# Editing a nanobody against a bacterial transcriptional regulator

The starting design is a 120-residue nanobody that sits across a set of strands and their neighboring loops on a bacterial transcriptional regulator. All structures and changes in binding here are computed, not measured.

Target: MSIRCEVTIRLDKCALFFKALSDETRRKIIELLKKQEMCVSEIVDNFSMAQPSITHHLSILKNAGLVDCKKVGKQVYYFVDCCCLEDCCKEIMKRFEVNL

Starting nanobody: QVQLQESGGGLVQAGGSLRLSCAASGSISGFRFVDWDRQAPGKQRELVATISGRGRINYADSVKGRFTISRDNAKNTVYLQMNSLKPEDTAVYYCNALIRTSSGKLRDYWGQGTQVTVSS

Predicted complex (target, then binder):
Amino acid sequence: MSIRCEVTIRLDKCALFFKALSDETRRKIIELLKKQEMCVSEIVDNFSMAQPSITHHLSILKNAGLVDCKKVGKQVYYFVDCCCLEDCCKEIMKRFEVNL
Amino acid sequence: QVQLQESGGGLVQAGGSLRLSCAASGSISGFRFVDWDRQAPGKQRELVATISGRGRINYADSVKGRFTISRDNAKNTVYLQMNSLKPEDTAVYYCNALIRTSSGKLRDYWGQGTQVTVSS
């Protein structure tokens, strides 16, 4: 968990962030994890797809900085960690001269 | 700077109760996860209980029904209520936490441990 949001946000990092959110399944995973920390099996129970597919989606979300995980005993729990979201939104708004 | 401080350990007779506290000092936005671990002499450290920021609670089978983990967010403190204590509960109890600091970063923190001794 050592490199959560330690890197200065760049536009290519923001592209990964938005690409990760473009998929409907990944958006649904985010909505679940906003409500509760969940292990992979609990997430899988909400979908009609195999665990490797859910694990693949989770890896994309984690690489984009949208979720993180913690090992608790033998289980790995995922949760939302969008510490880079504000920085990405600010960078995009700055580039398009949007002031909200 | 964030620090964890454990308290509430001590000597108690079998069947008794103790309440451990784990308090975070410094500027924090909240706990994401707090674990209570324990380590008895000559044994491996084992997870006892966990509470998450969204309220997920897990217990080791050996303490289920006897121990209760809880949180007071106003005091940035997590508690472990230990009832019906047995000699095999004797160990150093450690508080470990994943804490969101006021800067928004998640970081791991470790307490120093508090001794619990249950006499027969």
């Amino acid at each position: 968990m050592s490199i959560r949001c330690e890197v200065t946000i760049r536009l290519d990092k923001c592209a990964l962030f938005f690409k990760a959110l473009s998929d409907e399944t990944r958006r649904k995973i985010i909505e679940l994890l906003k409500k509760q920390e969940m292990c992979v099996s609990e997430i899988v129970d909400n979908f009609s797809m195999a665990q490797p597919s859910i694990t693949h989606h989770l890896s994309i979300l984690k690489n984009a900085g949208l979720v993180d995980c913690k090992k608790v005993g033998k289980q790995v729990y995922y949760f939302v960690d969008c510490c880079c979201l504000e920085d990405c939104c600010k960078e995009i708004m700055k580039r398009f001269e949007v002031n909200l | 700077q964030v620090q964890l401080q454990e308290s509430g350990g001590g000597l108690v007779q079998a069947g008794g109760s103790l309440r451990l506290s784990c308090a975070a000092s410094g500027s924090i936005s909240g706990f994401r996860f707090v674990d209570w671990d324990r380590q008895a002499p000559g044994k491996q450290r084992e997870l006892v209980a966990t509470i998450s920021g969204r309220g997920r609670i897990n217990y080791a089978d050996s303490v289920k029904g006897r121990f209760t983990i809880s949180r007071d967010n106003a005091k940035n403190t997590v508690y472990l209520q230990m009832n019906s204590l047995k000699p095999e509960d004797t160990a150093v109890y450690y508080c470990n936490a994943l804490i969101r600091t006021s800067s928004g970063k998640l970081r791991d923190y470790w307490g120093q441990g508090t001794q619990v001794t249950v006499s027969s």

Numbering is sequential along each chain, with no antibody scheme applied.

In CDR1, the binder's Phe33 lies against the target's Glu37, Lys70, Val72, Tyr77 and Phe79, while its neighbors Arg32 and Asp35 form salt bridges to Glu37 and Lys70. CDR2 runs along the target loop containing Gln36 and Glu37, and CDR3 reaches the target's Arg4, Phe79 and Asp81.

Each design is made from the running best and compared with it. Edits carry forward only when their design takes over that role.

## R54L

Predicted affinity for the target after R54L, in CDR2: improved. The binder's Arg54 hydrogen-bonds to the backbone of the target's Lys34. Leucine gives that up but keeps the packing against the target's Gln36 and Glu37, along with a backbone hydrogen bond to Glu37. A nonpolar side chain may suit this spot because it covers the loop without a charge that must shed water. This design becomes the running best.

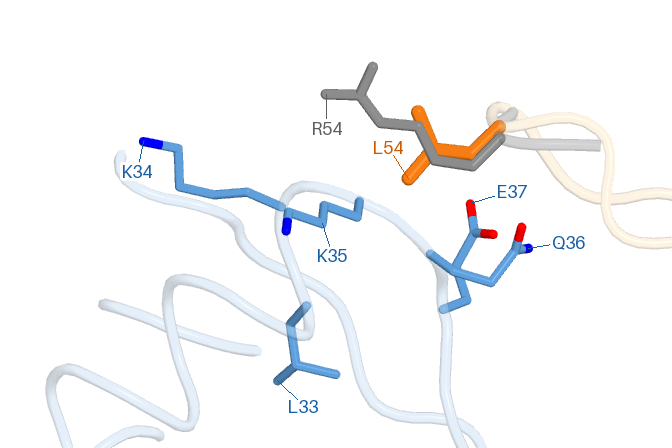
R54L beside the target's Lys34, Gln36 and Glu37, with the old side chain in gray, the new one in orange and target residues in blue. The close-ups each come from a single predicted structure, whose polar contacts are dashed; the text goes by what most predictions agree on, which may be fewer bonds.

## L54E and D108L

In the modelled complex, the L54E and D108L variant binds far less favorably than the running best, and no reliable pose emerges. Glutamate would put a negative charge beside the target's Glu37, while the CDR3 edit removes the salt bridge from the binder's Asp108 to the target's Lys70. Either could be responsible.

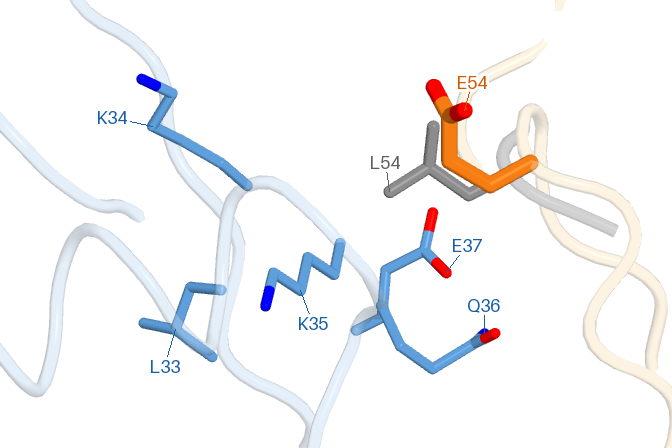
L54E, laid onto the earlier design's pose, near the target's Gln36 and Glu37.

## K105H

Here's the takeaway for K105H: predicted binding holds steady. Neither lysine nor histidine at this CDR3 position keeps lasting contact with the target, so there seems little to gain or lose.

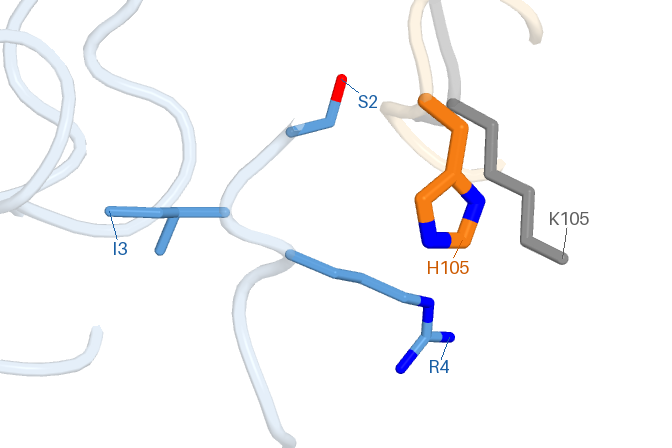
K105H with the target's Ser2, Ile3 and Arg4.

## L98G and R100S

Swapping in L98G and R100S is expected to leave a much weaker binder, and the model cannot place it with confidence. In CDR3, Leu98 rests on the target's Lys70 and Phe79, and Arg100 pairs with the target's Asp81. The edits strip away both the nonpolar bulk and the charge, and this design cannot separate their effects.

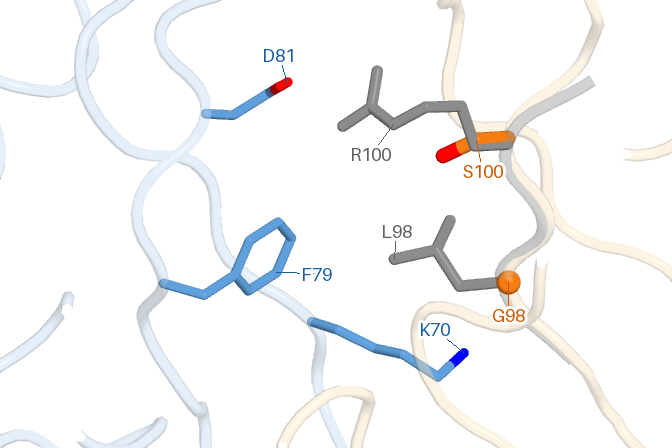
L98G and R100S, laid onto the earlier design's pose, with the target's Lys70, Phe79 and Asp81.

## F33P and L54V

With the running best as the baseline, F33P with L54V sharply lowers predicted affinity, leaving no dependable pose. Proline removes the ring that spans the target's strands and may also distort CDR1. Valine shortens the side chain lying on the target's Gln36 and Glu37. Losing the ring looks more drastic, but the edits come together.

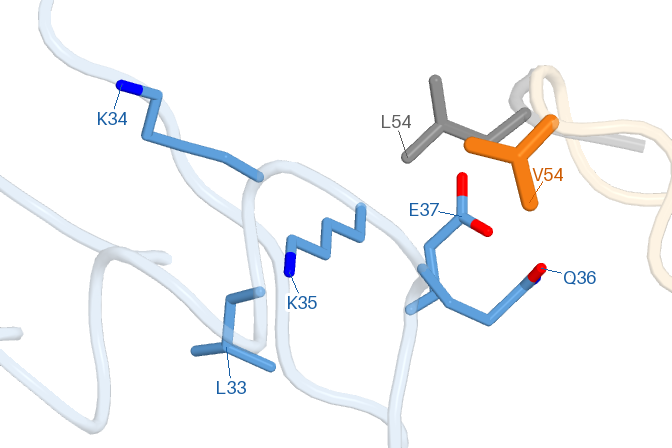
L54V, laid onto the earlier design's pose, beside the target's Gln36 and Glu37.

## L54I

Computed affinity after L54I: about unchanged. Isoleucine still packs against the target's Gln36 and Glu37, though the backbone hydrogen bond disappears. Nearby contacts reshuffle: the binder's Arg56 gains a salt bridge to the target's Glu37, while its Phe33 slips off the target's Tyr77. A similarly sized nonpolar residue seems to serve, but leucine stays.

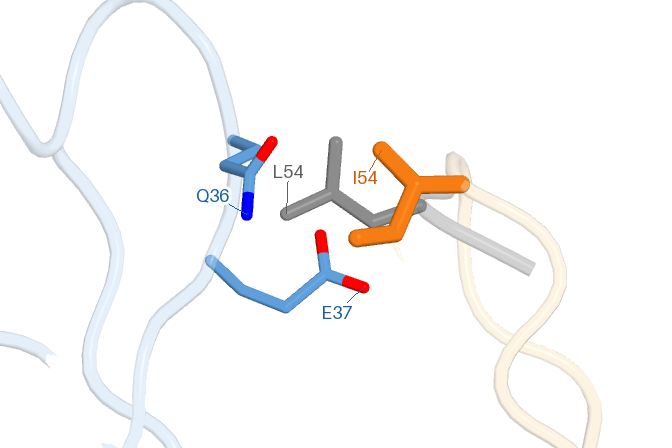
L54I with the target's Gln36 and Glu37, the old binder laid onto the new pose.

## L54Y and K105R

In the model, the L54Y and K105R variant binds about as favorably as the running best. Tyrosine covers the target's Lys35, Gln36 and Glu37 and hydrogen-bonds to the backbone of Lys34. The binder's new Arg105 reaches the target's Cys83 and forms a salt bridge with Asp87. Losses elsewhere may offset these gains, including the bridge from the binder's Arg32 to the target's Glu37.

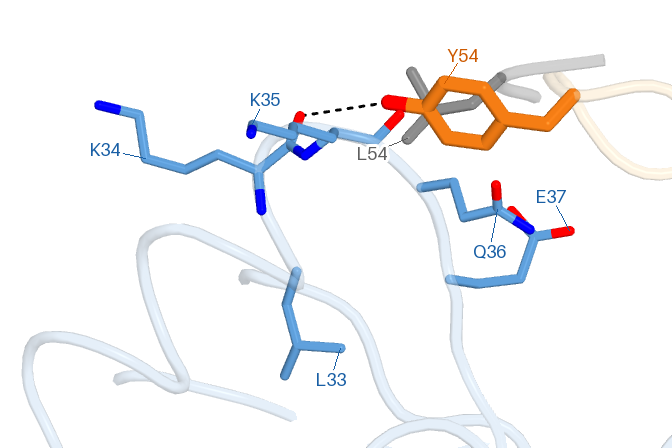
L54Y beside the target's Lys34, Lys35, Gln36 and Glu37.

## F33Y

The takeaway for F33Y: predicted binding deteriorates severely. Tyrosine adds only a hydroxyl, yet the model no longer settles on a pose. The binder's Phe33 is surrounded by the target's Glu37, Lys70, Val72, Tyr77 and Phe79, so the likely explanation is a snug site with no room or hydrogen-bond partner for that extra polar group.

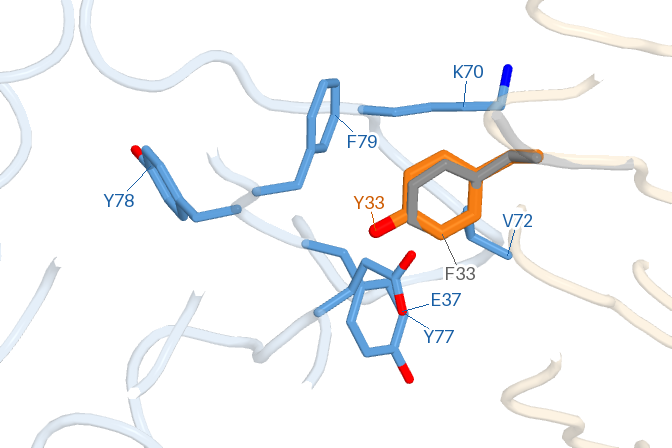
F33Y, laid onto the earlier design's pose, among the target's Glu37, Lys70, Val72, Tyr77 and Phe79.

## S103Y

Swapping in S103Y should leave an equally good binder, according to the prediction. This CDR3 position has no stable contact with the target as serine, and the much larger tyrosine finds none either.

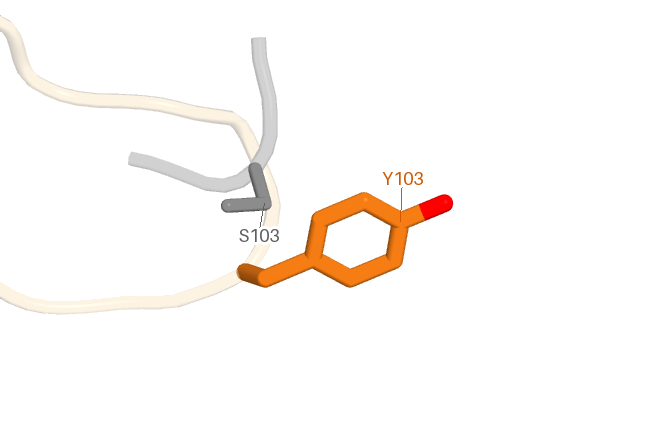
S103Y, with no target residue close enough to be drawn.

## L98I

Against the running best, L98I keeps modelled affinity near baseline. Isoleucine stays on the target's Lys70 and trades Phe79 for Arg4. The binder also loses the salt bridge from its Asp108 to the target's Lys70, which suggests that this pairing is not essential.

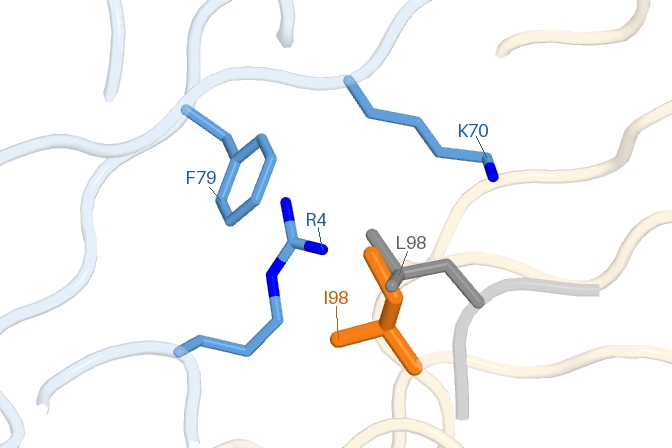
L98I with the target's Arg4, Lys70 and Phe79.

## G53A and R107G

Predicted affinity after G53A and R107G: improved. The contacts don't explain why. Position 53 in CDR2 only grazes the target's Glu37 before and after, and position 107 in CDR3 has no lasting contact either way. Alanine might steady its loop, or glycine might let CDR3 relax, but neither edit is tested alone. Both carry forward in the new running best.

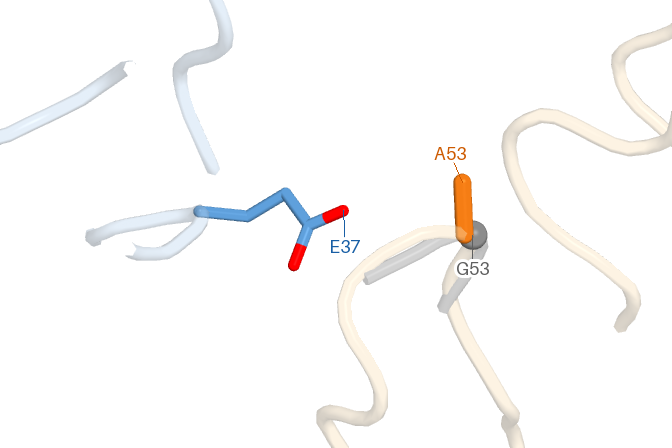
G53A next to the target's Glu37.

## K105R

In the modelled complex, the K105R variant binds about as favorably as the running best. Lysine has no steady partner here, and arginine merely brushes the target's Ile3. The salt bridge to the target's Asp87, seen alongside L54Y, does not return.

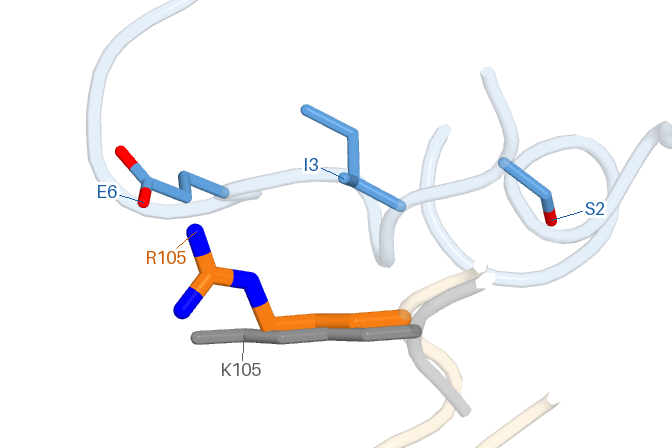
K105R with the target's Ser2, Ile3 and Glu6.

## R100S

For R100S, the takeaway is that computed binding holds steady. Serine gives up the salt bridge to the target's Asp81. Meanwhile, the binder's Arg56 replaces its Arg32 as the charged partner of the target's Glu37. The Asp81 bridge appears dispensable, which points toward L98G in the earlier pairing of the two edits, although the running best has changed since then.

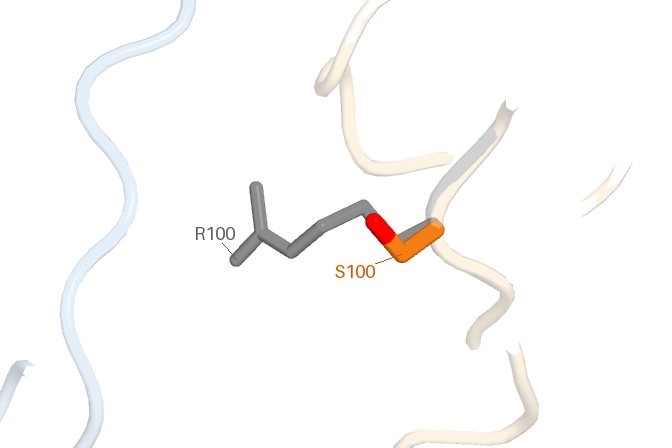
R100S, with the old binder laid onto the new pose and no target residue close enough to be drawn.

## L106I

Swapping in L106I is predicted to leave a weaker binder. Both side chains at this CDR3 position rest on the target's Phe79, so the contacts alone give no reason. Isoleucine branches closer to the backbone, which may worsen the fit against the ring or strain the loop.

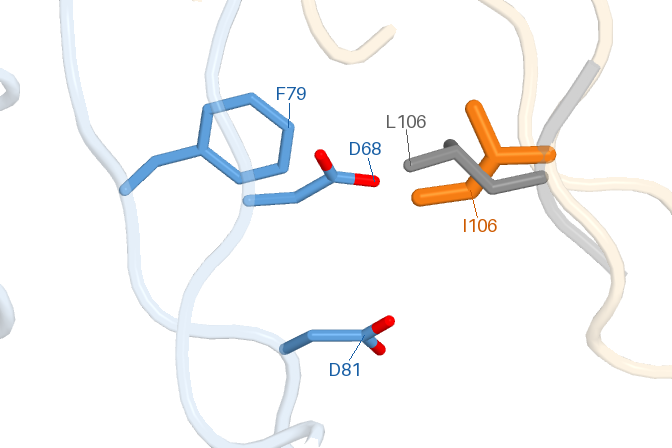
L106I with the target's Asp68, Phe79 and Asp81.

## L98M and R100D

With the running best as the baseline, L98M with R100D leaves expected affinity about level. Methionine keeps the target's Phe79 and exchanges Lys70 for Arg4. Aspartate drops the bridge to the target's Asp81 and makes no stable contact of its own. The binder's Arg32 moves from the target's Glu37 to the backbone of Val80, and Arg56 again steps in. Even a reversed charge at position 100 seems tolerable in this combination.

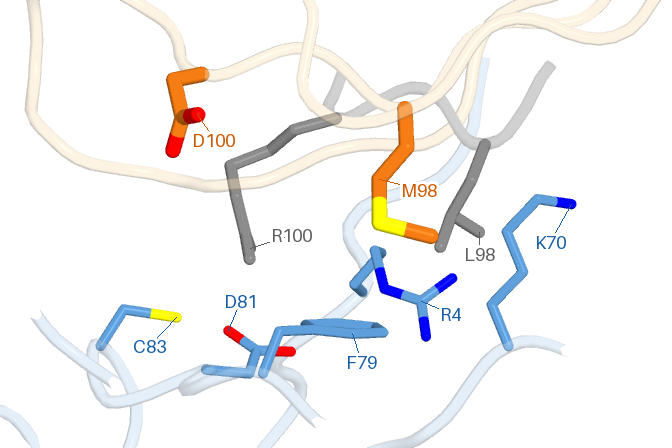
L98M and R100D with the target's Arg4, Lys70, Phe79 and Asp81.

## L54Q

Modelled affinity after L54Q: reduced. Glutamine still lies against the target's Gln36 and Glu37 and hydrogen-bonds to the Glu37 backbone. However, the binder's Arg32 and Ser52 no longer pack against that glutamate, even as Arg56 moves in. As with the original arginine, a polar tip seems to be worth less here than leucine's nonpolar surface.

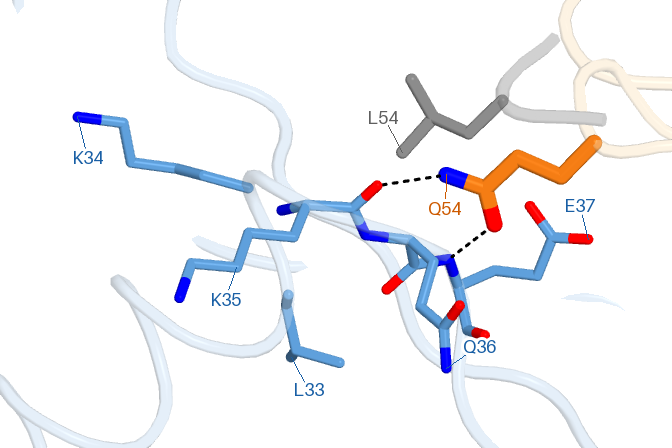
L54Q beside the target's Gln36 and Glu37.

## L54H and L98W

In the model, the L54H and L98W variant binds less favorably than the running best. Histidine packs against the target's Lys35 and Gln36 and hydrogen-bonds to Glu37 and the Lys35 backbone. Tryptophan touches the target's Lys70 and Phe79, just as leucine does. The cost could come from polarity at binder position 54, bulk at 98, or both.

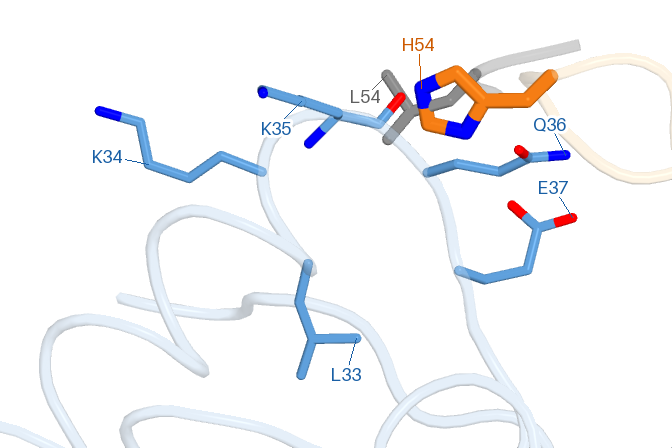
L54H beside the target's Lys35, Gln36 and Glu37.

## R32Y and F33Y

Here's the takeaway for R32Y with F33Y: predicted binding deteriorates badly, and no trustworthy pose remains. Replacing the binder's Arg32 removes its salt bridge to the target's Glu37 and alters the side chain lying on Phe79. F33Y alone already produces a similar drop, so this says little about tyrosine at position 32.

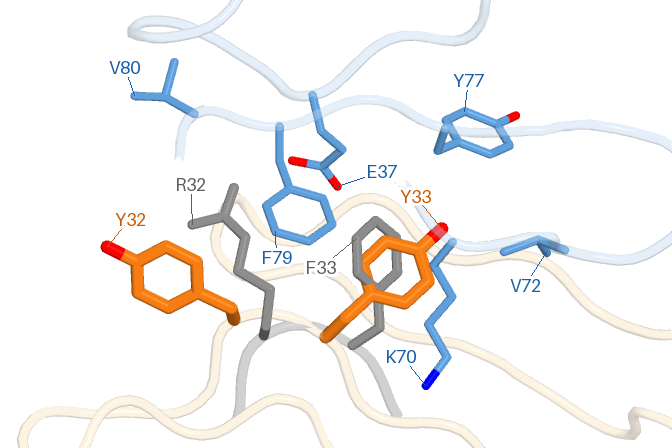
R32Y and F33Y with the target's Glu37, Lys70, Val72, Tyr77 and Phe79.

## N58Y

Swapping in N58Y is expected to leave a stronger binder. Asparagine at this CDR2 position hardly reaches the target's Tyr77, whereas tyrosine lies against the target's Val72 and Gly73. The binder's Leu106 also picks up contact with the target's Asp81. A flat ring plausibly suits a nonpolar valine next to a glycine with no side chain in the way. This design becomes the running best.

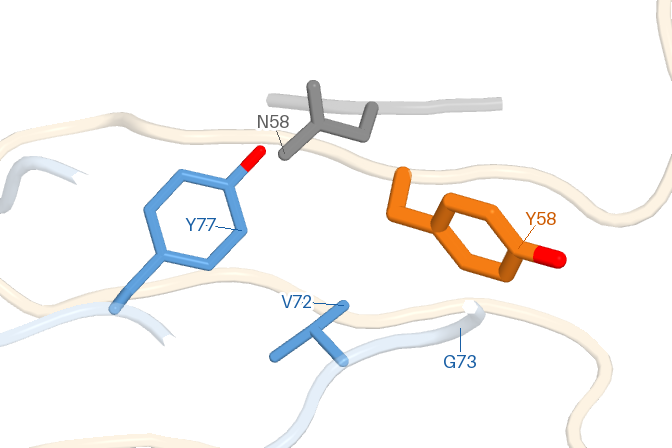
N58Y with the target's Val72, Gly73 and Tyr77.

## The overall best design

The best design carries G53A, R54L, N58Y and R107G. It is predicted to bind far better than the start, with moderate confidence in the modelled interface.

Final nanobody: QVQLQESGGGLVQAGGSLRLSCAASGSISGFRFVDWDRQAPGKQRELVATISALGRIYYADSVKGRFTISRDNAKNTVYLQMNSLKPEDTAVYYCNALIRTSSGKLGDYWGQGTQVTVSS

In this model the binder also engages the target's N-terminus. Its Leu106 and Asp108 make backbone hydrogen bonds with the target's Arg4 and Ser2, Asp108 forms a salt bridge with Arg4, and Tyr109 and Trp110 rest against Met1.

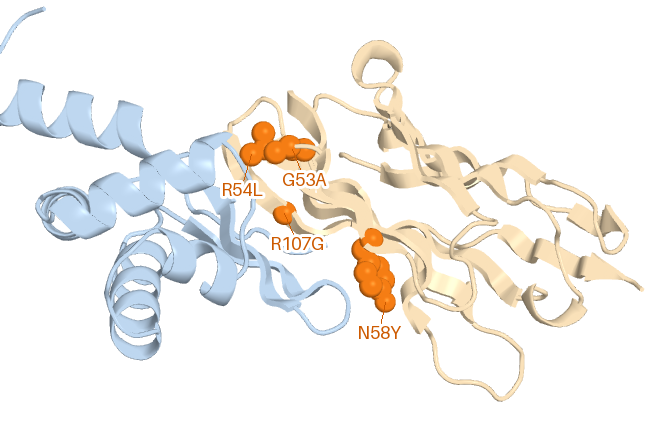
The whole final complex, with the target in pale blue, the binder in pale orange and side chains that differ from the start as orange spheres.

## What this target wants

The predictions favor nonpolar cover over the target's strands. Phenylalanine at binder position 33 is central, and every design that replaces it loses its pose. Around it, they favor tyrosine at 58 over the target's Val72 and Gly73, and leucine over isoleucine at 106 against Phe79. Position 98 appears to suit a medium nonpolar side chain such as leucine, isoleucine or methionine. Glycine and tryptophan appear there only in paired edits that fare worse.

Along the target's Gln36 and Glu37, the predictions favor leucine or isoleucine at binder position 54, with tyrosine tolerated alongside K105R. Alanine at 53 and glycine at 107 are favored as a pair. The best design also keeps salt bridges from the binder's Arg32, Asp35 and Arg56 to the target's Glu37, Lys70 and Glu42, though none is tested alone.

Binder positions 100, 103 and 105 look permissive. What the predictions argue against is adding a hydroxyl to the ring at 33, branching near the backbone at 106, and choosing arginine or glutamine at 54, where extra hydrogen bonds seem not to repay the loss of nonpolar surface.